# Editing a minibinder against a Streptomyces carrier domain

The target is a carrier domain-containing protein from Streptomyces.

Target sequence: MSSAAQLHTCELLVARLIVRAMGHRGIAAPKPEELVEDAGLRTRDLSLFGLSSLDWIGLATQLEETIGAEIPDHVLISPEDRCVEGWAKAALTAQAAQARAPHRTH

Starting binder sequence: MSLEELIEELKRLIKELKRYEARSGFSFEAMLLFRQLEMALQQLEREGAEAESEEEREEIVEEFSPILRYLRRMLERAERRERRR

Here is the predicted structure of the unmutated complex.
Amino acid sequence: MSSAAQLHTCELLVARLIVRAMGHRGIAAPKPEELVEDAGLRTRDLSLFGLSSLDWIGLATQLEETIGAEIPDHVLISPEDRCVEGWAKAALTAQAAQARAPHRTH
Amino acid sequence: MSLEELIEELKRLIKELKRYEARSGFSFEAMLLFRQLEMALQQLEREGAEAESEEEREEIVEEFSPILRYLRRMLERAERRERRR
């Protein structure tokens, strides 16, 4: 599987989590596919979707549980990384690091 | 878990995590993350004070359950770092 296809898969996973969180808040959300395909939305800080630190700390927990790997704290802190693309890259990196561990299976 | 139990557990976890961070030297990244966690706790306390039904209280507990899980994972990481000292 290519790195671009893996990244796209991670972007959709993250986008689905974000859209679900927006729906829980009663915020009108685009489809997950739209978040991934539109560069402006893909790189938008989660705060600009109306989400707060409560939301993205919870989303990070859900993402980590879904991929079975820890993601770095900078995706919660840095506005440049606190977006669909930033989280997807972090998830892909975390999954790649876990796949190289000799005793891990999924 | 009751709303009161959730609030007390989050406070305990944040306090314990701050103790670990103080022993290893506060990083800038850790300080920013604790600020976000404290803001989330303040929001929980505000919503809890405004809740007037058991349904509202249960919704608040569910809403903050992921934060509880995140703090527990942070504590586990801090404990692992301490064991390597």

Every structure and binding effect described here comes from computation rather than measurement.

## Round 1: Position 44

Once leucine 44 is changed to phenylalanine, the binder is predicted to bind about as tightly as before. Neither side chain makes steady contact with the target from this spot on helix 2, although binder Leu33 newly reaches target Leu76. The starting sequence remains the working design.

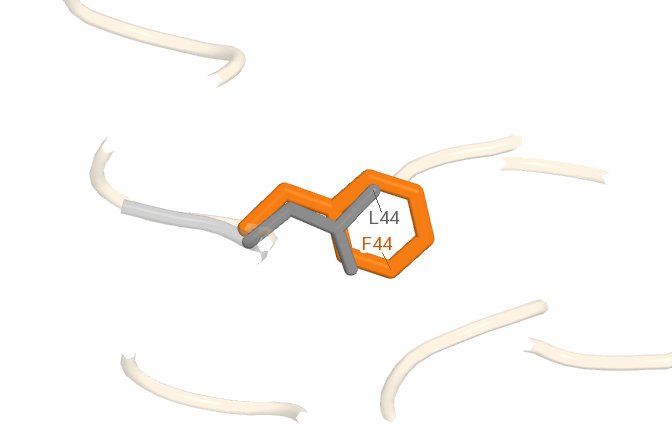
Leucine 44 to phenylalanine, with the old side chain gray and the new one orange; target residues, blue in these close-ups, are too distant to appear here. Dashes in these pictures mark polar contacts in a single prediction; the text follows the consensus of the predictions, so the two can differ.

## Round 2: Positions 77 and 80

Within the binder, changing arginine 77 to histidine and arginine 80 to lysine decreases predicted affinity. On helix 3, Arg77 packs against target Glu70 and forms a salt bridge with Asp73, while Arg80 pairs with Glu70. The variant has no reliable modelled pose.

Histidine is shorter and mostly uncharged, and lysine keeps the charge but offers fewer hydrogen bonds. Either could weaken the pairing with this acidic patch, and both edits are dropped.

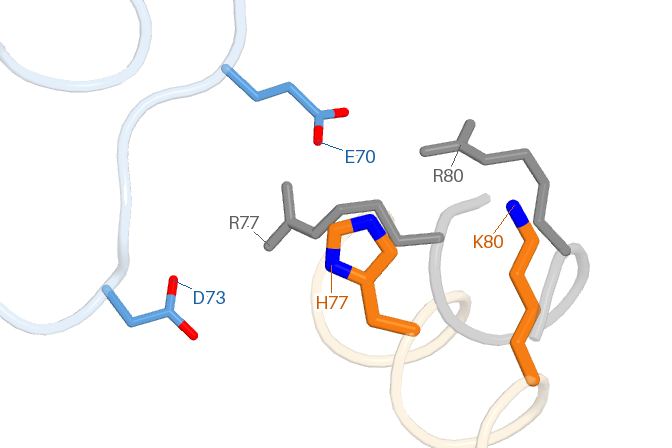
Arginine 77 to histidine and arginine 80 to lysine, with target Glu70 and Asp73.

## Round 3: Position 59

Glutamate 59 to phenylalanine is evaluated next, and the predicted effect on binding is strongly favorable. Glu59, on helix 3, has no steady partner, whereas Phe59 packs against target His24. An aromatic ring suits the flat face of a histidine and plausibly extends the interface.

Other contacts shift too: binder Ala40 settles against target Ser53 and Leu54, and binder Leu44 reaches Leu54. Binder Gln36 stops packing on Ser53, Ile67 leaves Leu54, and Pro66 loses its backbone hydrogen bond to target Thr61. Phe59 joins the working design.

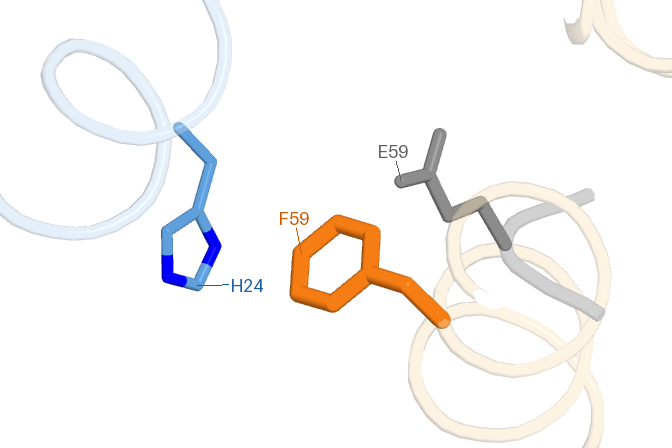
Glutamate 59 to phenylalanine, with target His24.

## Round 4: Position 64

Once phenylalanine 64 becomes tyrosine, the binder is predicted to be much weaker. Both rings pack from helix 3 against target Leu54, but the added hydroxyl may be hard to accommodate beside that nonpolar side chain.

Binder Pro66 and Ile67 regain contacts, yet Leu44 loses target Leu54, Ala40 stops packing on Ser53, and Glu63 loses its salt bridge to target Arg20. Phe64 stays.

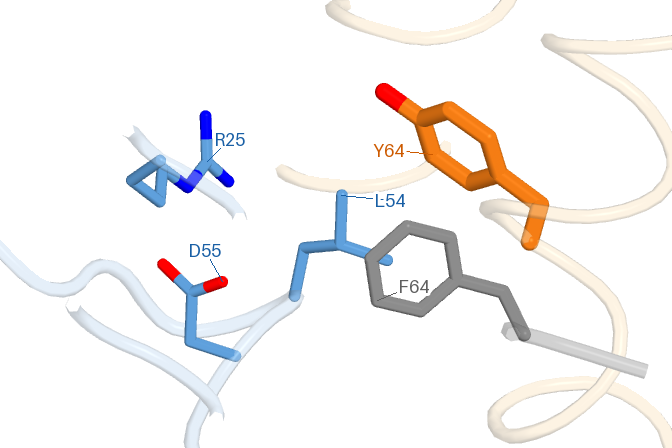
Phenylalanine 64 to tyrosine, with target Arg25, Leu54 and Asp55.

## Round 5: Position 36

Changing the binder's glutamine 36 to phenylalanine sharply decreases its predicted affinity. Gln36, on helix 2, both packs against target Trp56 and hydrogen-bonds to it. Phenylalanine is bulkier and cannot make that bond, which may explain why the variant finds no convincing placement. The glutamine is retained.

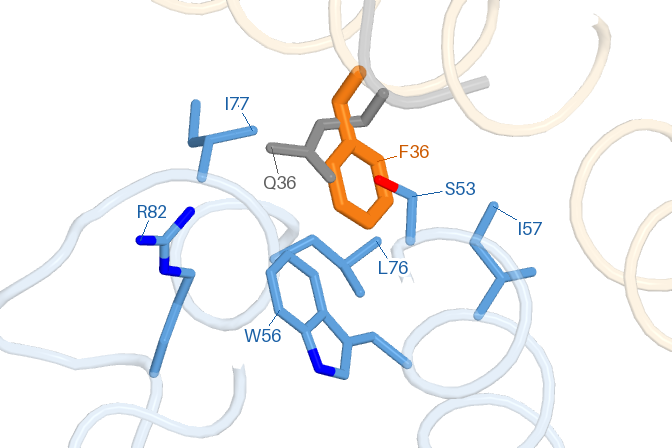
Glutamine 36 to phenylalanine, with target Ser53, Trp56, Ile57, Leu76, Ile77 and Arg82.

## Round 6: Position 47

For glutamate 47 to proline, the predicted verdict on binding is strongly unfavorable. Glu47 forms a salt bridge from helix 2 to target Arg25, and with proline the binding pose becomes uncertain. Proline removes the charge and tends to disrupt helices, so the cost could come from either effect. The working design keeps Glu47.

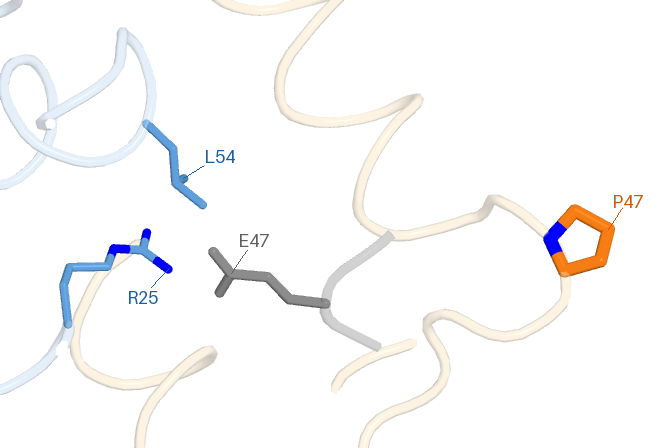
Glutamate 47 to proline, laid onto the earlier design's pose, with target Arg25 and Leu54.

## Round 7: Position 44

With leucine 44 changed to methionine, the binder is expected to bind far more weakly. Leu44 now packs against target Leu54, which Met44 only grazes. The flexible, unbranched chain seems to fill this space less well.

Binder Glu63 and Arg73 also lose salt bridges to target Arg20 and Glu70, respectively, despite some gains at binder Pro66 and Ile67. The edit is discarded.

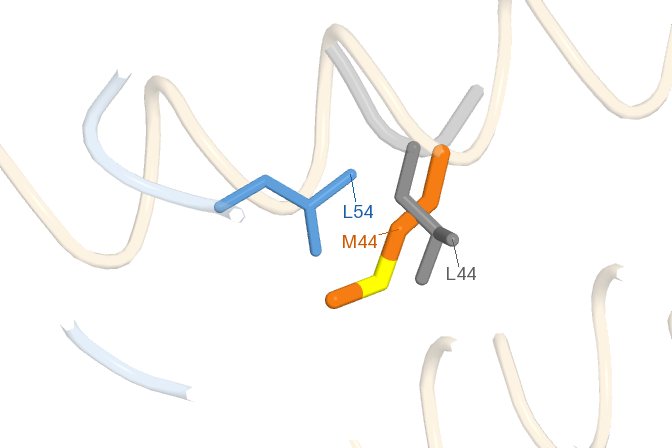
Leucine 44 to methionine, with target Leu54.

## Round 8: Position 67

The isoleucine 67 to phenylalanine change increases the binder's predicted affinity. From helix 3, Ile67 touches target Ile57 and Gly58, while Phe67 spans Leu54 and Ile57. The larger ring probably covers this hydrophobic patch more fully.

Binder Tyr70 gains packing on Ile57, and Pro66 gains packing on target Gly58 and a backbone hydrogen bond to Thr61, although the bridge from binder Glu63 to target Arg20 is lost. Phe67 is carried forward.

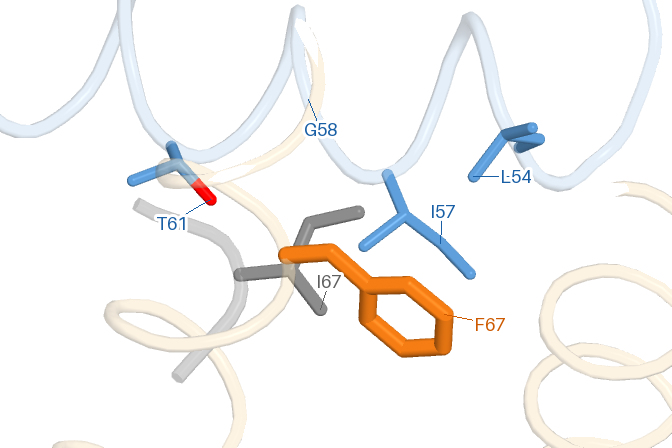
Isoleucine 67 to phenylalanine, with target Leu54, Ile57, Gly58 and Thr61.

## Round 9: Position 44

Leucine 44 to phenylalanine is evaluated again, now alongside Phe59 and Phe67, and the predicted effect is neutral. Both side chains pack against target Leu54. The ring apparently preserves the contact that methionine loosened, without improving on it, so Leu44 stays.

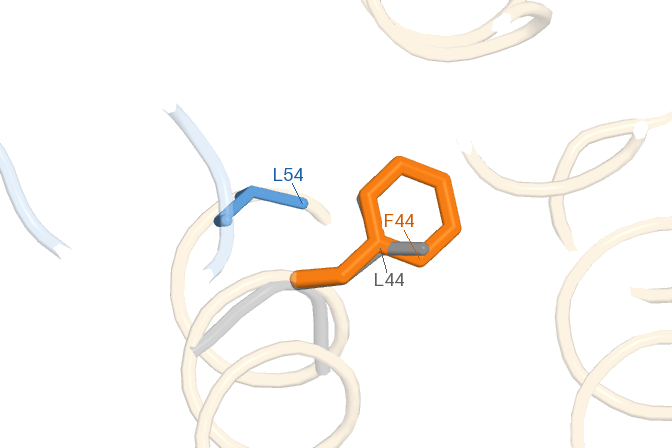
Leucine 44 to phenylalanine, with target Leu54.

## Round 10: Positions 37 and 70

Once leucine 37 becomes phenylalanine and tyrosine 70 becomes methionine, the binder is predicted to be weaker. Position 37, on helix 2, touches target Ile57 either way. On helix 3, Tyr70 packs against target Ile57 and Leu76 and hydrogen-bonds to Asp73. Met70 keeps Leu76 and reaches Ala60 and Thr61, but gives up Ile57 and the hydrogen bond.

That missing bond is a plausible cost, though this pair cannot separate the edits. Neither is kept.

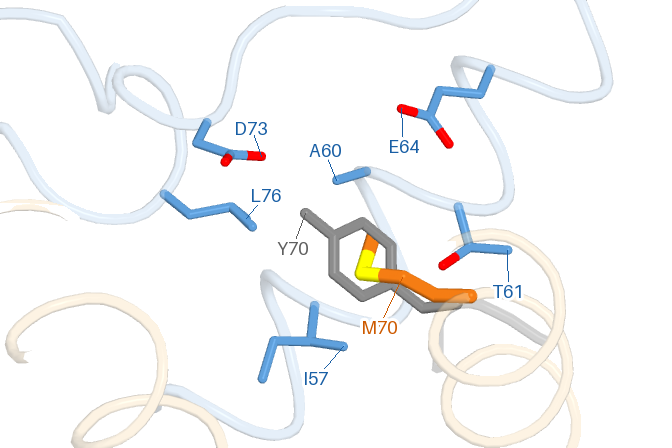
Tyrosine 70 to methionine, with target Ile57, Ala60, Thr61, Glu64, Asp73 and Leu76.

## Round 11: Positions 17 and 39

Together, leucine 17 to alanine and methionine 39 to aspartate increase the binder's predicted affinity. Position 17, on helix 1, has no steady target contact before or after, and position 39, on helix 2, only brushes target Ser53 in both forms.

Nearby, binder Gln36 exchanges its hydrogen bond to Ser53 for one involving backbone, packs against that serine, and bonds to the backbone of target Leu76. The benefit may therefore be indirect, and neither edit can be credited alone. Both enter the working design.

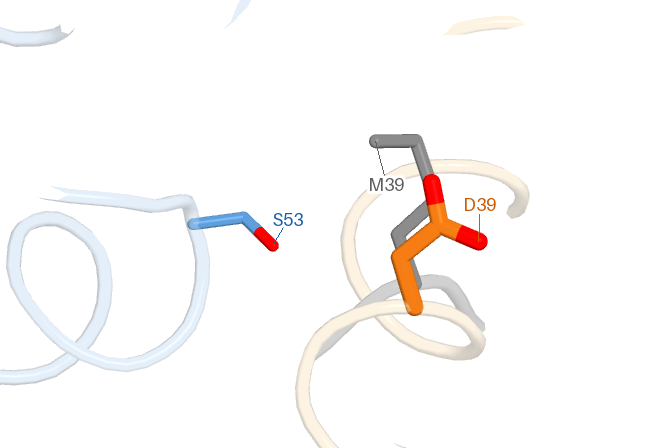
Methionine 39 to aspartate, with target Ser53.

## Round 12: Position 33

Leucine 33 to methionine receives an unfavorable prediction for binding. Leu33 packs from helix 2 against target Asp73 and Ile77, and Met33 keeps these while adding Leu76. However, binder Arg77 loses its salt bridge to target Glu70. That loss, or methionine's greater flexibility, may outweigh the extra packing. Leu33 remains.

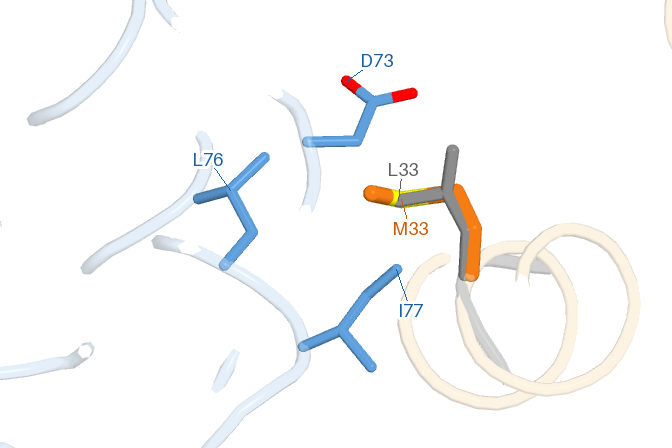
Leucine 33 to methionine, with target Asp73, Leu76 and Ile77.

## Round 13: Position 58

Once glutamate 58 is changed to arginine, the binder is predicted to be neither tighter nor weaker. This helix 3 position has no steady target contact with either residue, which likely explains why reversing its charge matters so little. The working design is unchanged.

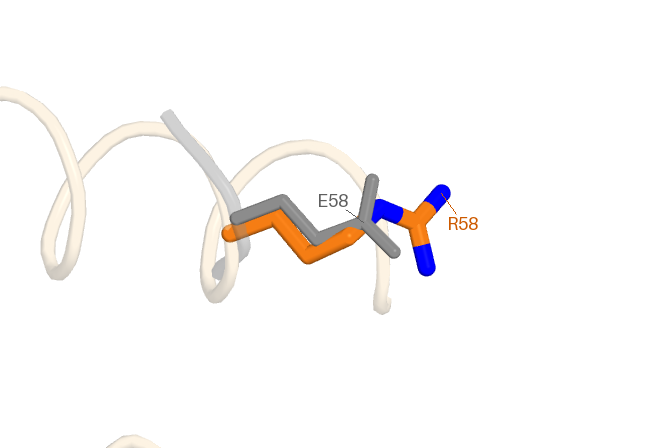
Glutamate 58 to arginine, with no target residue near enough to draw.

## Round 14: Position 70

On its own, the tyrosine 70 to methionine change greatly decreases predicted affinity. Met70 still packs against target Ile57 and Leu76 but cannot supply the hydrogen bond to Asp73. Binder Gln36 and Ala40 also lose backbone hydrogen bonds with target Ser53.

Both Met70 variants lack the Asp73 bond, suggesting that this site wants tyrosine's polar tip as well as its nonpolar surface. Tyr70 stays.

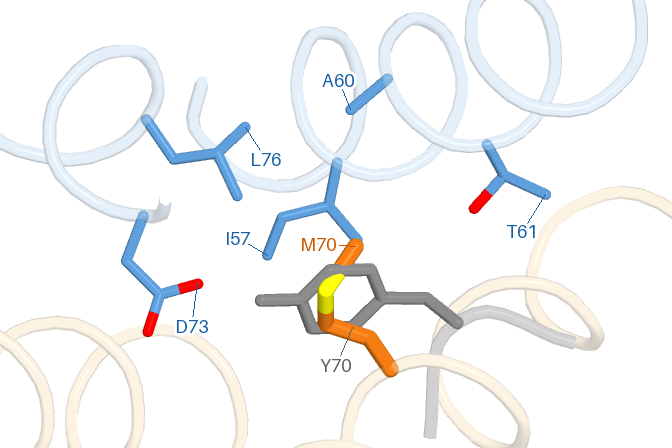
Tyrosine 70 to methionine, with target Ile57, Ala60, Thr61, Asp73 and Leu76.

## Round 15: Position 80

Arginine 80 to methionine is evaluated, and the predicted effect on binding is unfavorable. Arg80 forms a salt bridge with target Glu70, while neutral Met80 finds no lasting partner. A long side chain without charge appears insufficient here, and the arginine is kept.

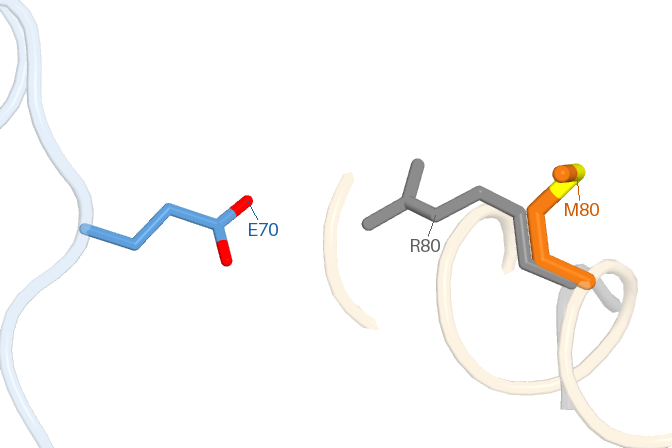
Arginine 80 to methionine, with target Glu70.

## Round 16: Position 32

With leucine 32 changed to tryptophan, the binder is expected to be much weaker. Both residues pack from helix 2 against target Ile77, so the contacts do not explain the drop. The large indole may simply fit poorly. The edit is dropped.

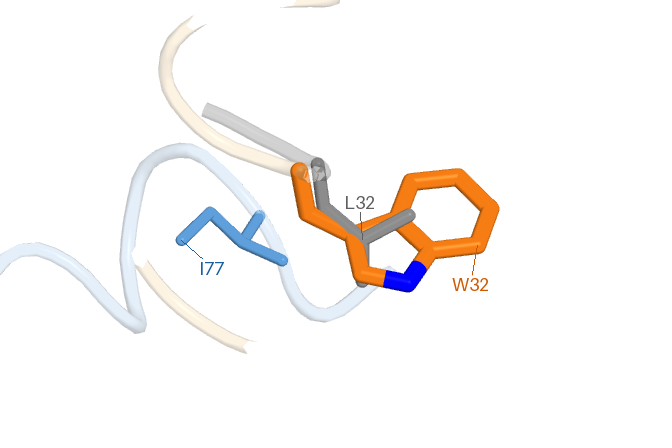
Leucine 32 to tryptophan, with target Ile77.

## Round 17: Positions 33 and 68

Within the binder, changing leucine 33 to methionine and leucine 68 to alanine sharply decreases predicted affinity. Leu33 packs against target Asp73 and Ile77, while Leu68, on helix 3, has no steady target contact. The variant yields no dependable pose.

Met33 alone cost less in the same working design, so Ala68 seems to add to the damage, perhaps by weakening the packing between the binder's own helices. Neither edit is adopted.

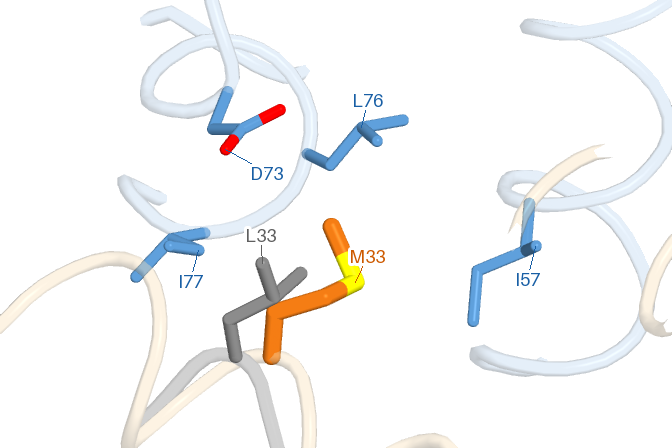
Leucine 33 to methionine, with target Ile57, Asp73, Leu76 and Ile77.

## What this target wants

The best design is the one from round 11, carrying Ala17, Asp39, Phe59 and Phe67. It is predicted to bind far better than the start, and its interface is modelled with confidence.

Final binder sequence: MSLEELIEELKRLIKEAKRYEARSGFSFEAMLLFRQLEDALQQLEREGAEAESEEEREFIVEEFSPFLRYLRRMLERAERRERRR

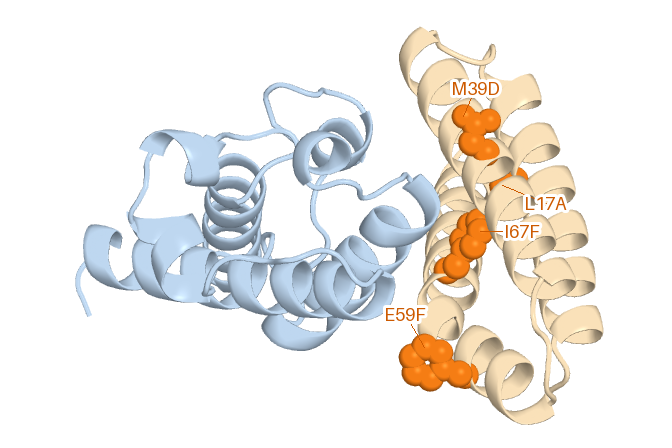
The final complex, with the target pale blue, the binder pale orange and side chains that differ from the start shown as orange spheres.

The predictions favor a hydrophobic center on binder helices 2 and 3. Leu37, Ala40, Leu44, Phe64 and Phe67 cover target Leu54 and Ile57, with phenylalanine also tolerated at 44. Phe59 extends the interface to target His24, and Leu32 and Leu33 sit against target Ile77.

They also favor side chains that both pack and hydrogen-bond: binder Gln36 at target Ser53, Trp56 and Leu76, and binder Tyr70 at target Ile57, Leu76 and Asp73. Around the edge, complementary charges pair up. Binder Glu47 and Glu63 meet target Arg25 and Arg20, while binder arginines 69, 73, 77 and 80 face target Glu64, Glu65 and Glu70.

In the binder, the predictions argue against methionine at 33, 44, 70 or 80, tryptophan at 32, phenylalanine at 36, proline at 47, tyrosine at 64, and probably alanine at 68. Aromatic rings help in the models where they reach more target surface, as at 59 and 67, provided the existing hydrogen-bonding side chains stay in place.